The target was a DUF6314 domain-containing protein from Leuconostoc, or possibly one domain of it.

Target sequence: MMNLKQFFSGQWDITRTITDSDKRLYATVRGTANFCHHTQNALILEEKGQVSLVDTGRNLDFTRQYIYVFDQQGMSIYFHDDITANNGLYQAYDWDDKSKQLQPRDKYLCSLDVYDAQFHLENAKTFWQNTDVVGPHKDYHVKTIFTRKNA

Starting minibinder sequence: MRTREKRFDLRRGSREWSLYLRFEPRPDGTYRLTASLRSPRGITFEVFEDGLDEEEVEDILSRPVLSVNPGDPDDVILWLRR

The predicted pose of the binder on its target:
Amino acid sequence: MMNLKQFFSGQWDITRTITDSDKRLYATVRGTANFCHHTQNALILEEKGQVSLVDTGRNLDFTRQYIYVFDQQGMSIYFHDDITANNGLYQAYDWDDKSKQLQPRDKYLCSLDVYDAQFHLENAKTFWQNTDVVGPHKDYHVKTIFTRKNA
Amino acid sequence: MRTREKRFDLRRGSREWSLYLRFEPRPDGTYRLTASLRSPRGITFEVFEDGLDEEEVEDILSRPVLSVNPGDPDDVILWLRR
């Protein structure tokens, strides 16, 4: 059985791309992620870095936070400000040891937008997250690659 | 030049979210943008951009936020992309 809390814990470098349905690049991201201890079964994720907007060449600095909560089946991601199941849950995932993937239990729905995300744990030093977002006014893909610092 | 602020309410079910914009004048005659995705308990996502002129400030302040999902920081980035 995989110890997901132990795997995610610590500091990572990140790269992220945001693309449209035709694989056109909207933005790239470079930064860091730190999964800090929160409780026995939870980590706080803090990301920070820079976004580069391809069409305009504009650069944005950013920070974002989530809470990762782990159980025997996998993990759940909550918006940083709320860990209740009905109010702050972003998405829950089941761990599949065969494929080394976290697969979503349900798609995340916000209004008419559908969010479909998965994680792949490549090895002790690398994982990635892919998210597809489809709705009446949006159709984009987000890929984030995490590479462990000081492994 | 004066600080400009605007708040967009992005209600999600019983949750009250907002996108908060702050444009601060800088000594070089440009503005620094801070855009914050906020909930009742705090800030979950922020972006910062330097070097905006008056036209860019007015353009951003006039945008609708109908497509911005309060739970998705990438929507904020794409909304700012224009």
């Amino acid at each position: 059985m995989m110890n997901l809390k132990q795997f995610f814990s610590g500091q990572w470098d990140i790269t992220r791309t945001i693309t449209d349905s035709d694989k056109r690049l909207y933005a790239t991201v470079r930064g860091t992620a730190n999964f800090c201890h929160h409780t026995q079964n939870a980590l706080i994720l803090e990301e920070k870095g820079q976004v580069s907007l391809v069409d305009t060449g504009r650069n944005l600095d950013f920070t974002r936070q989530y809470i990762y909560v782990f159980d025997q089946q996998g993990m759940s991601i909550y918006f940083h400000d709320d860990i209740t199941a009905n109010n702050g849950l972003y998405q829950a995932y089941d761990w599949d040891d065969k494929s080394k993937q976290l697969q979503p239990r349900d798609k995340y729905l916000c209004s008419l937008d559908v969010y479909d995300a998965q994680f792949h744990l490549e090895n002790a030093k690398t994982f990635w997250q892919n998210t597809d977002v489809v709705g009446p006014h949006k159709d984009y893909h987000v890929k984030t690659i995490f590479t462990r610092k000081n492994a | 030049m004066r600080t400009r602020e605007k708040r967009f309410d992005l209600r999600r079910g019983s949750r009250e979210w907002s996108l908060y914009l702050r444009f601060e004048p800088r000594p070089d005659g440009t503005y620094r943008l801070t855009a914050s995705l906020r909930s009742p308990r705090g800030i979950t996502f922020e972006v910062f951009e330097d070097g905006l002129d008056e036209e860019e400030v007015e353009d951003i302040l006039s945008r609708p936020v109908l497509s911005v999902n309060p739970g998705d920081p990438d929507d904020v980035i794409l909304w700012l992309r224009r």

Nothing was measured in the laboratory, and every structure and effect described here was computed.

In round 1, serine 67 to aspartate, in a binder loop, left predicted binding about the same. Ser67 had hydrogen-bonded to target Lys138 through its backbone, so the bond could survive a change of side chain. Asp67 kept it and also leaned against target His137, to no evident benefit. The starting design remained the incumbent, the best so far and the basis for the next round.

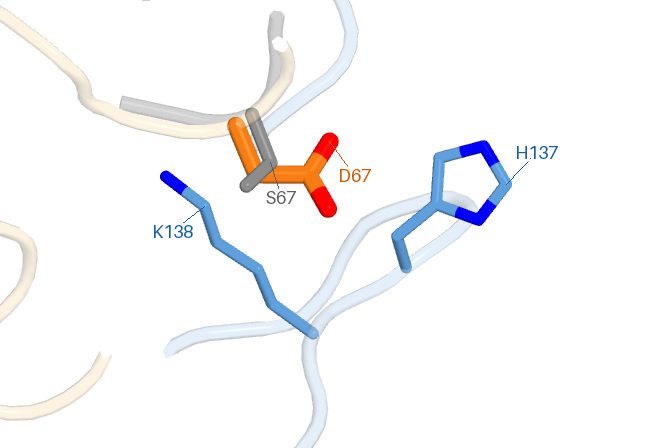
Serine 67 to aspartate near target His137 and Lys138, with the old side chain gray, the new one orange and target residues blue. Throughout, dashed lines are the polar contacts of just the one model drawn; a bond that most other predictions lack is treated as absent in the text.

Round 2 combined proline 40 to arginine with glutamate 46 to threonine, and the variant was predicted to bind worse. In a binder loop, Pro40 had only grazed target Asp81, whereas Arg40 formed a salt bridge with target Asp82. Position 46, on the binder's fourth strand, kept its backbone pairing with target Thr63. Farther away, binder Asp75 lost its hydrogen bond to target Tyr140. The local contacts did not explain the decline, and neither replacement was kept.

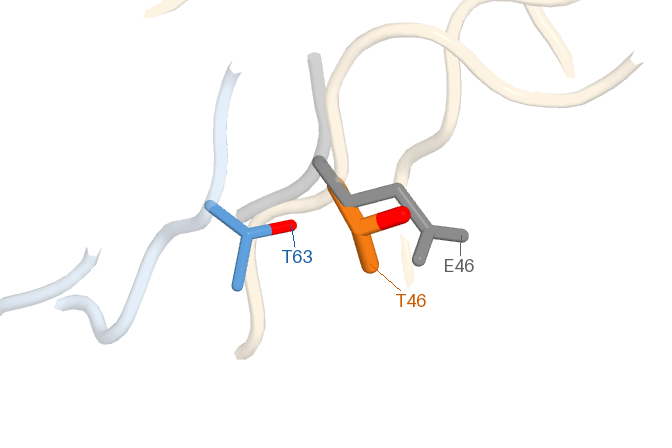
Glutamate 46 to threonine, with target Thr63.

In round 3, phenylalanine 48 to leucine and leucine 78 to alanine were together expected to reduce affinity greatly. Leu48 preserved the fourth strand's backbone pairing with target Asp61 but lacked the ring's packing against it. On the binder's second helix, Leu78 had rested on target Ile18, Tyr26 and Tyr140, of which Ala78 reached only Tyr26. Lost packing was the likely cost, though it could not be apportioned between the two sites. Both were discarded.

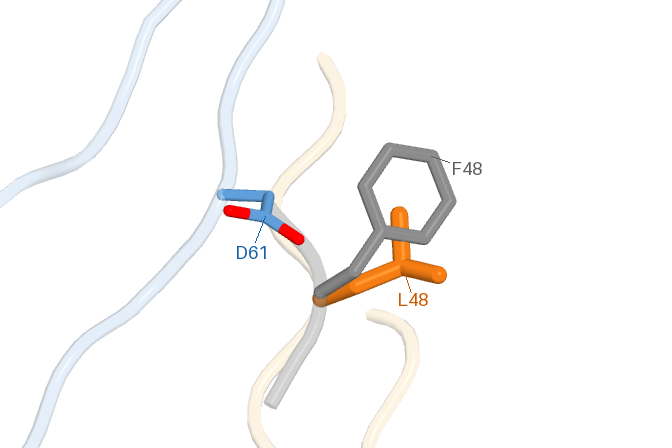
Phenylalanine 48 to leucine beside target Asp61.

Round 4 introduced threonine 44 to lysine and leucine 80 to glutamate, giving a design predicted to bind far worse. Lys44 maintained the fourth strand's backbone pairing with target Gln65 and added packing on target Phe79. On the second helix, the backbone hydrogen bond from Leu80 to target Arg58 vanished, and Glu80 found no stable partner. Binder Phe45 and Val47 also came away from target Phe62. A charge at position 80 may have unsettled the helix, but its effect was not isolated. The incumbent stood.

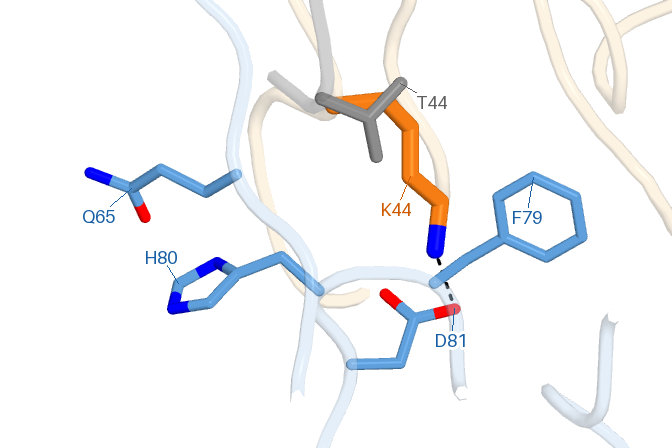
Threonine 44 to lysine, with target Gln65, Phe79, His80 and Asp81.

Threonine 44 to methionine and proline 73 to leucine, paired in round 5, were expected to enhance affinity. Met44 retained the backbone pairing with target Gln65 and, like the lysine, reached target Phe79, this time with an uncharged side chain suited to an aromatic surface. On the second helix, Pro73 had packed on target Arg64, and Leu73 extended to target Phe62 as well. This nonpolar contact, from either or both, apparently outweighed the loss of binder Asp74's salt bridge with target Arg64. Binder Phe45 and Val47 again left target Phe62, so that shift alone was unlikely to explain round 4. This design became the incumbent.

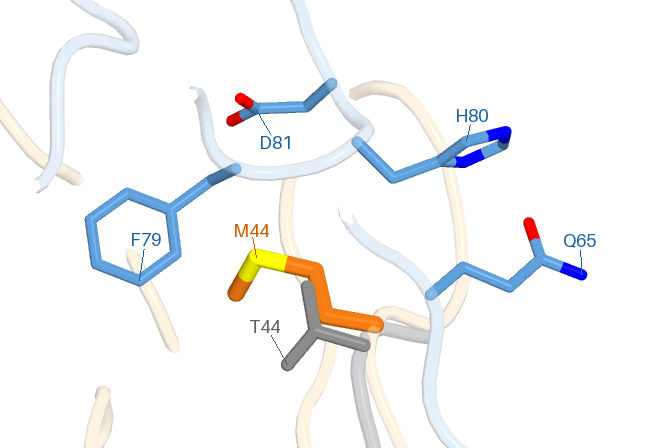
Threonine 44 to methionine amid target Gln65, Phe79, His80 and Asp81.

Round 6 changed isoleucine 77 to leucine, on the second helix, and the design was predicted to bind worse. Both isomers packed on target Val51, and Leu77 added a backbone hydrogen bond to target Tyr26. Elsewhere, binder Ser39 lost its hydrogen bond to target Asp81, while binder Arg12 gained one to target Tyr108. The altered branching may have shifted the fit, but the contacts gave no clear cause. Ile77 was retained.

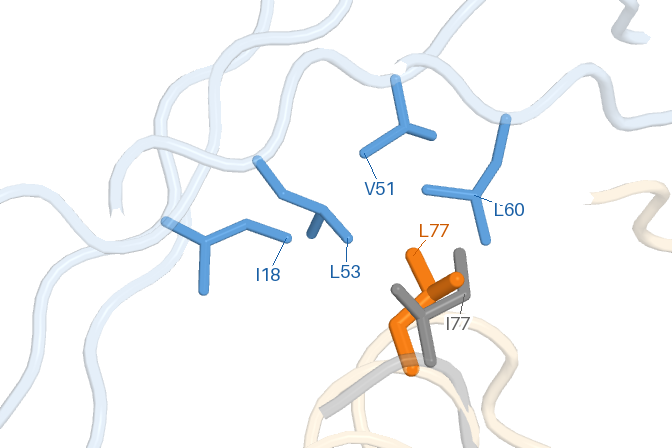
Isoleucine 77 to leucine among target Ile18, Val51, Leu53 and Leu60.

Little change in affinity was expected from aspartate 74 to isoleucine in round 7. On the second helix, Asp74 had packed against target Ile18 and Val142, and Ile74 packed against Ile18 and Tyr140. A hydrophobic side chain might have seemed a better match for these neighbors, yet it only traded one partner for another. It was not adopted.

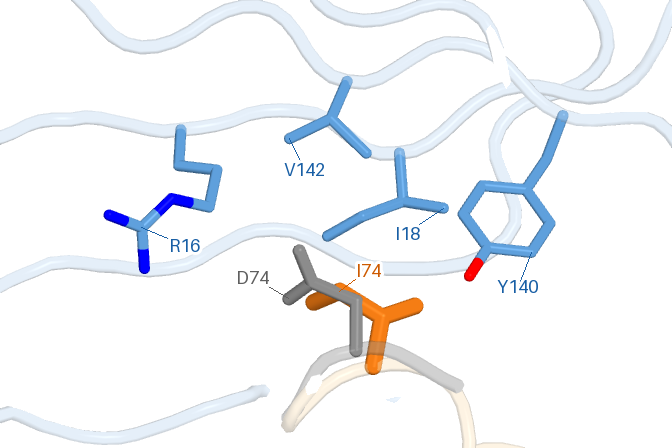
Aspartate 74 to isoleucine, with target Arg16, Ile18, Tyr140 and Val142.

The round 8 variant, with methionine 44 to glutamate and arginine 82 to methionine, was predicted to bind much worse. Glu44 still paired with target Gln65 but abandoned target Phe79, instead touching target His80 and hydrogen-bonding to its backbone. The binder's terminal residue, 82, had no lasting contact in either form, and binder Ser14 lost a hydrogen bond to target Asn87. Position 44 was the likelier cause, since it gave up aromatic contact and placed an acid near target Asp81, although it was not tested alone. Both replacements were dropped.

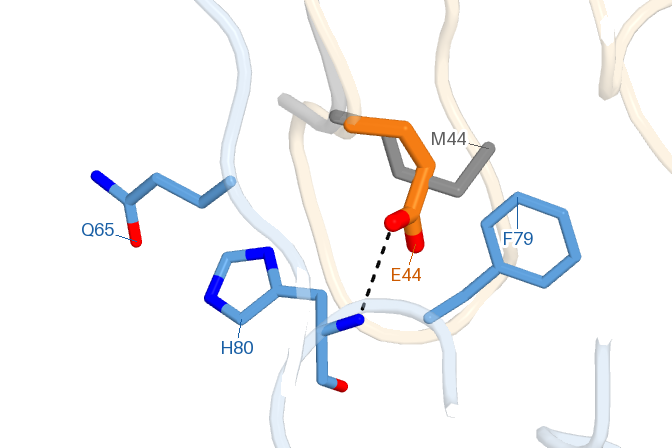
Methionine 44 to glutamate near target Gln65, Phe79 and His80.

In round 9, glutamate 49 to glycine made no appreciable difference to predicted binding. On the fourth strand, Glu49 had formed a salt bridge with target Arg58 and packed on target Leu60, whereas Gly49 only brushed Asn59 and Leu60. Meanwhile, binder Leu52 settled on target Arg58, and binder Arg81 moved away from that like charge to pair with target Asp55. These adjustments may have compensated, or the original bridge contributed little. The incumbent was unchanged.

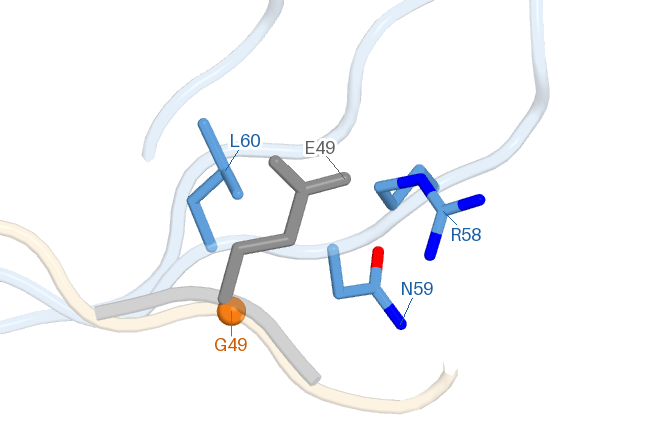
Glutamate 49 to glycine, with target Arg58, Asn59 and Leu60.

Round 10 made two replacements in the loop before the second helix, valine 68 to isoleucine and glycine 71 to isoleucine, and the result was predicted to bind better. Val68 had scarcely met target Lys138; Ile68 hydrogen-bonded to it through the backbone, as binder Ser67 ceased to do. Gly71 had offered a backbone hydrogen bond to target Tyr66, whereas Ile71 packed against target Tyr108, Cys110 and Tyr115. Covering this largely aromatic patch was a plausible source of the gain, though the replacements were not separated. Both entered the incumbent.

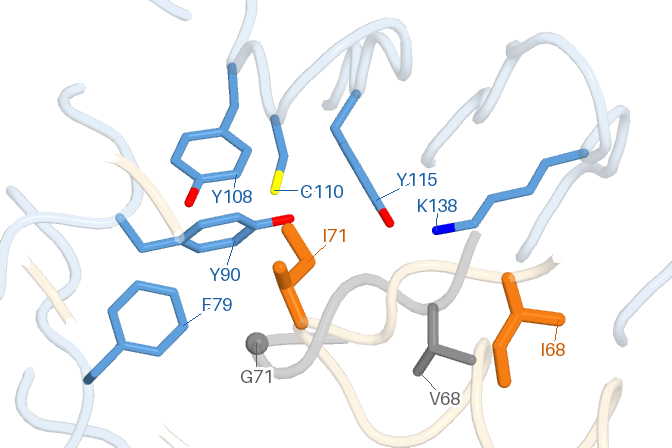
Glycine 71 to isoleucine and valine 68 to isoleucine, with target residues including Tyr108, Cys110, Tyr115 and Lys138.

Serine 39 to asparagine and phenylalanine 48 to tryptophan, in round 11, were expected to reduce affinity. On the third strand, Asn39 kept the serine's hydrogen bond to target Asp81 but not its packing, and binder Arg41 and Met44 also stopped packing there. Trp48 held on to target Asp61 and spread onto target Phe62 and Thr63. The broader ring contact may have been outweighed by a looser fit around target Asp81. Neither was carried forward.

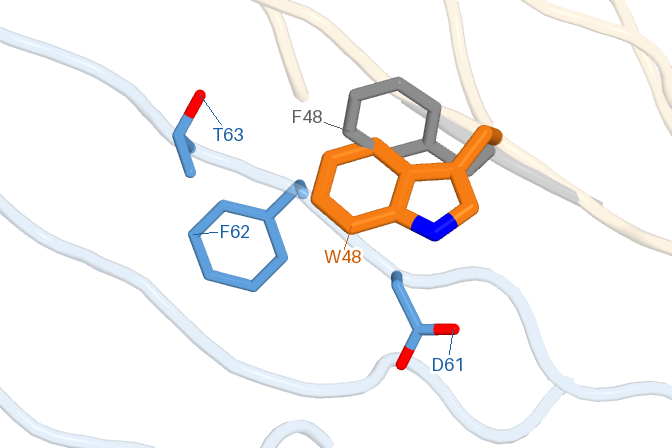
Phenylalanine 48 to tryptophan along target Asp61, Phe62 and Thr63.

With valine 47 to glutamate and asparagine 69 to serine, the round 12 design was predicted to bind far worse. Val47, on the fourth strand, had packed on target Leu60, and Glu47 lay against both Leu60 and Phe62, a poor setting for a charge. The loop residue Ser69 preserved the backbone hydrogen bond to target Lys138. Along the second helix, binder Leu73 lost target Arg64 and binder Asp74 lost target Val142. Partial burial of the acid could account for the drop, but a role for Ser69 was not excluded. The pair was rejected.

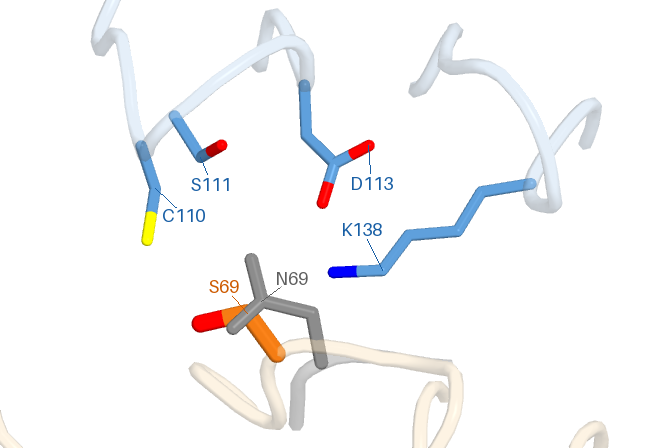
Asparagine 69 to serine near target Cys110, Ser111, Asp113 and Lys138.

In round 13, aspartate 72 to serine was expected to enhance affinity. This loop aspartate had hydrogen-bonded to target Tyr115 and Tyr140 in the starting design, but in the incumbent it only skimmed them, along with target Arg64 and Tyr66. Ser72 formed a hydrogen bond to Tyr140. A small neutral hydroxyl probably suited this tyrosine-lined site better than a poorly paired carboxylate. The variant took over as incumbent.

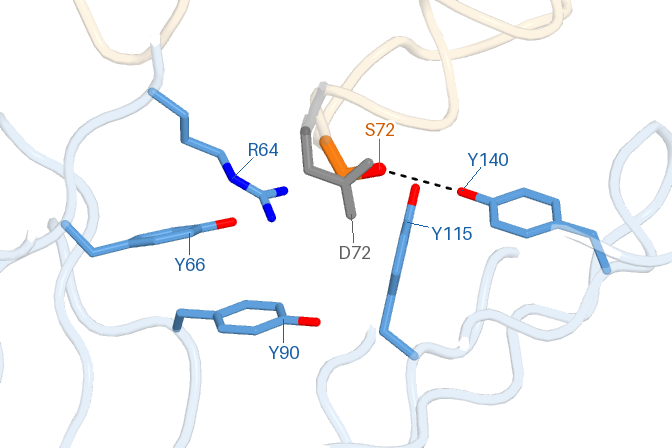
Aspartate 72 to serine, with target Arg64, Tyr66, Tyr90, Tyr115 and Tyr140.

Round 14 joined arginine 15 to leucine with glycine 42 to histidine, and predicted affinity held roughly level. From a binder loop, Arg15 had packed on target Phe79 and hydrogen-bonded to target Tyr108 and the backbone of Asn87 and Leu89; Leu15 merely rested on Asn87. On the fourth strand, His42 packed on target His80 and Asp81, where Gly42 had hardly reached His80. Loss and gain may have canceled, or neither mattered much. The incumbent was kept.

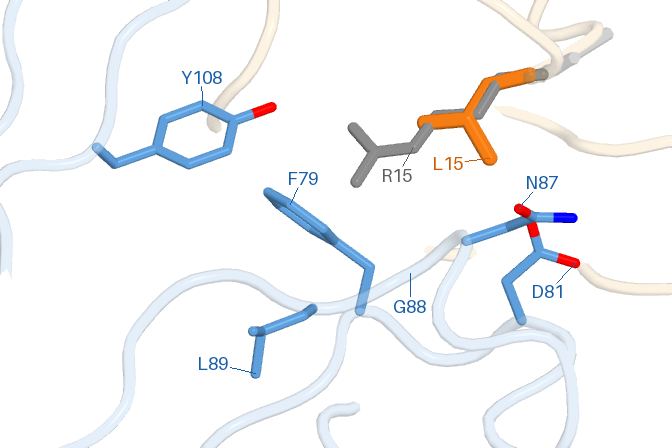
Arginine 15 to leucine, with target residues including Phe79, Asn87, Leu89 and Tyr108.

The round 15 replacement, serine 39 to arginine, was predicted to bind about as well as the incumbent. Where Ser39 had hydrogen-bonded to target Asp81, Arg39 formed a salt bridge, and it also packed on target Phe79 and bonded to the backbone of target Asn87. However, binder Arg15 lost its bond to target Tyr108 and binder Arg41 its packing on target Asp82, suggesting that the arginines competed for space. Ser39 stayed.

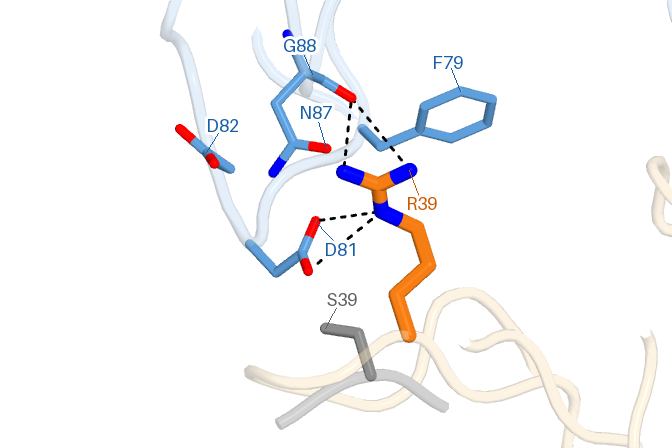
Serine 39 to arginine, with target Phe79, Asp81, Asp82, Asn87 and Gly88.

Round 16 tested aspartate 75 to methionine, which was expected to reduce affinity. From the second helix, Asp75 had hydrogen-bonded to target Tyr115 and Tyr140 and formed a salt bridge with target Lys138. Met75 only packed on Tyr140, and the adjoining binder loop lost hydrogen bonds from Ile68 to target Lys138 and from Asn69 to target Asp113. Unlike the aspartate at position 72, this carboxylate appeared to anchor a polar network, and it was retained.

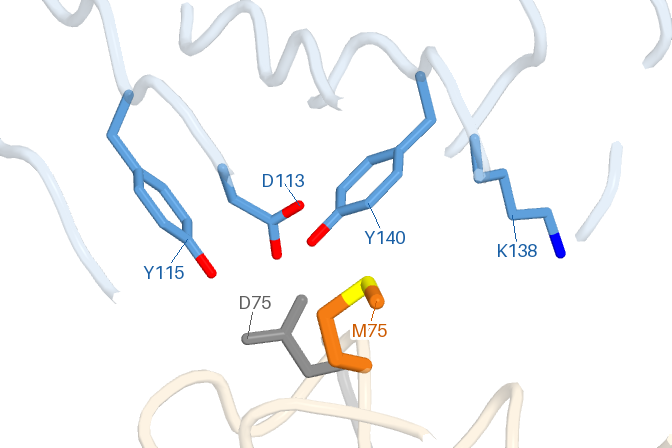
Aspartate 75 to methionine among target Asp113, Tyr115, Lys138 and Tyr140.

The best design overall was that of round 13, carrying Met44, Ile68, Ile71, Ser72 and Leu73. It was predicted to bind far better than the starting design, with a confidently modeled interface.

Final sequence: MRTREKRFDLRRGSREWSLYLRFEPRPDGTYRLTASLRSPRGIMFEVFEDGLDEEEVEDILSRPVLSINPISLDDVILWLRR

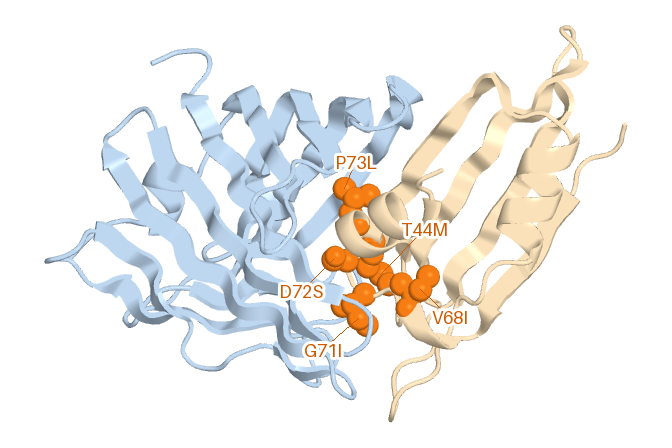
The final complex, with the target pale blue, the binder pale orange and side chains that differed from the start as orange spheres.

For this target, the predictions favored a binder strand paired through the backbone of positions 44, 46 and 48 with target Gln65, Thr63 and Asp61, flanked by nonpolar packing. The favored binder side chains, mostly judged in pairs, were Met44 on target Phe79, Val47 on Leu60, Phe48 on Asp61, Ile71 on Tyr108, Cys110 and Tyr115, Leu73 on Phe62 and Arg64, and Leu78 on Ile18, Tyr26 and Tyr140. Single replacements supported isoleucine at binder position 77, a small hydroxyl at 72 for target Tyr140, and a carboxylate at 75 for target Lys138, Tyr115 and Tyr140.

Binder positions 49, 67 and 74 tolerated the replacements tried, and extra salt bridges to target Asp81 or Asp82 brought no predicted gain. The changes to avoid were a nonpolar residue at binder position 75 and, on the evidence of paired replacements, charges at 44, 47 or 80 and smaller side chains at 48 or 78.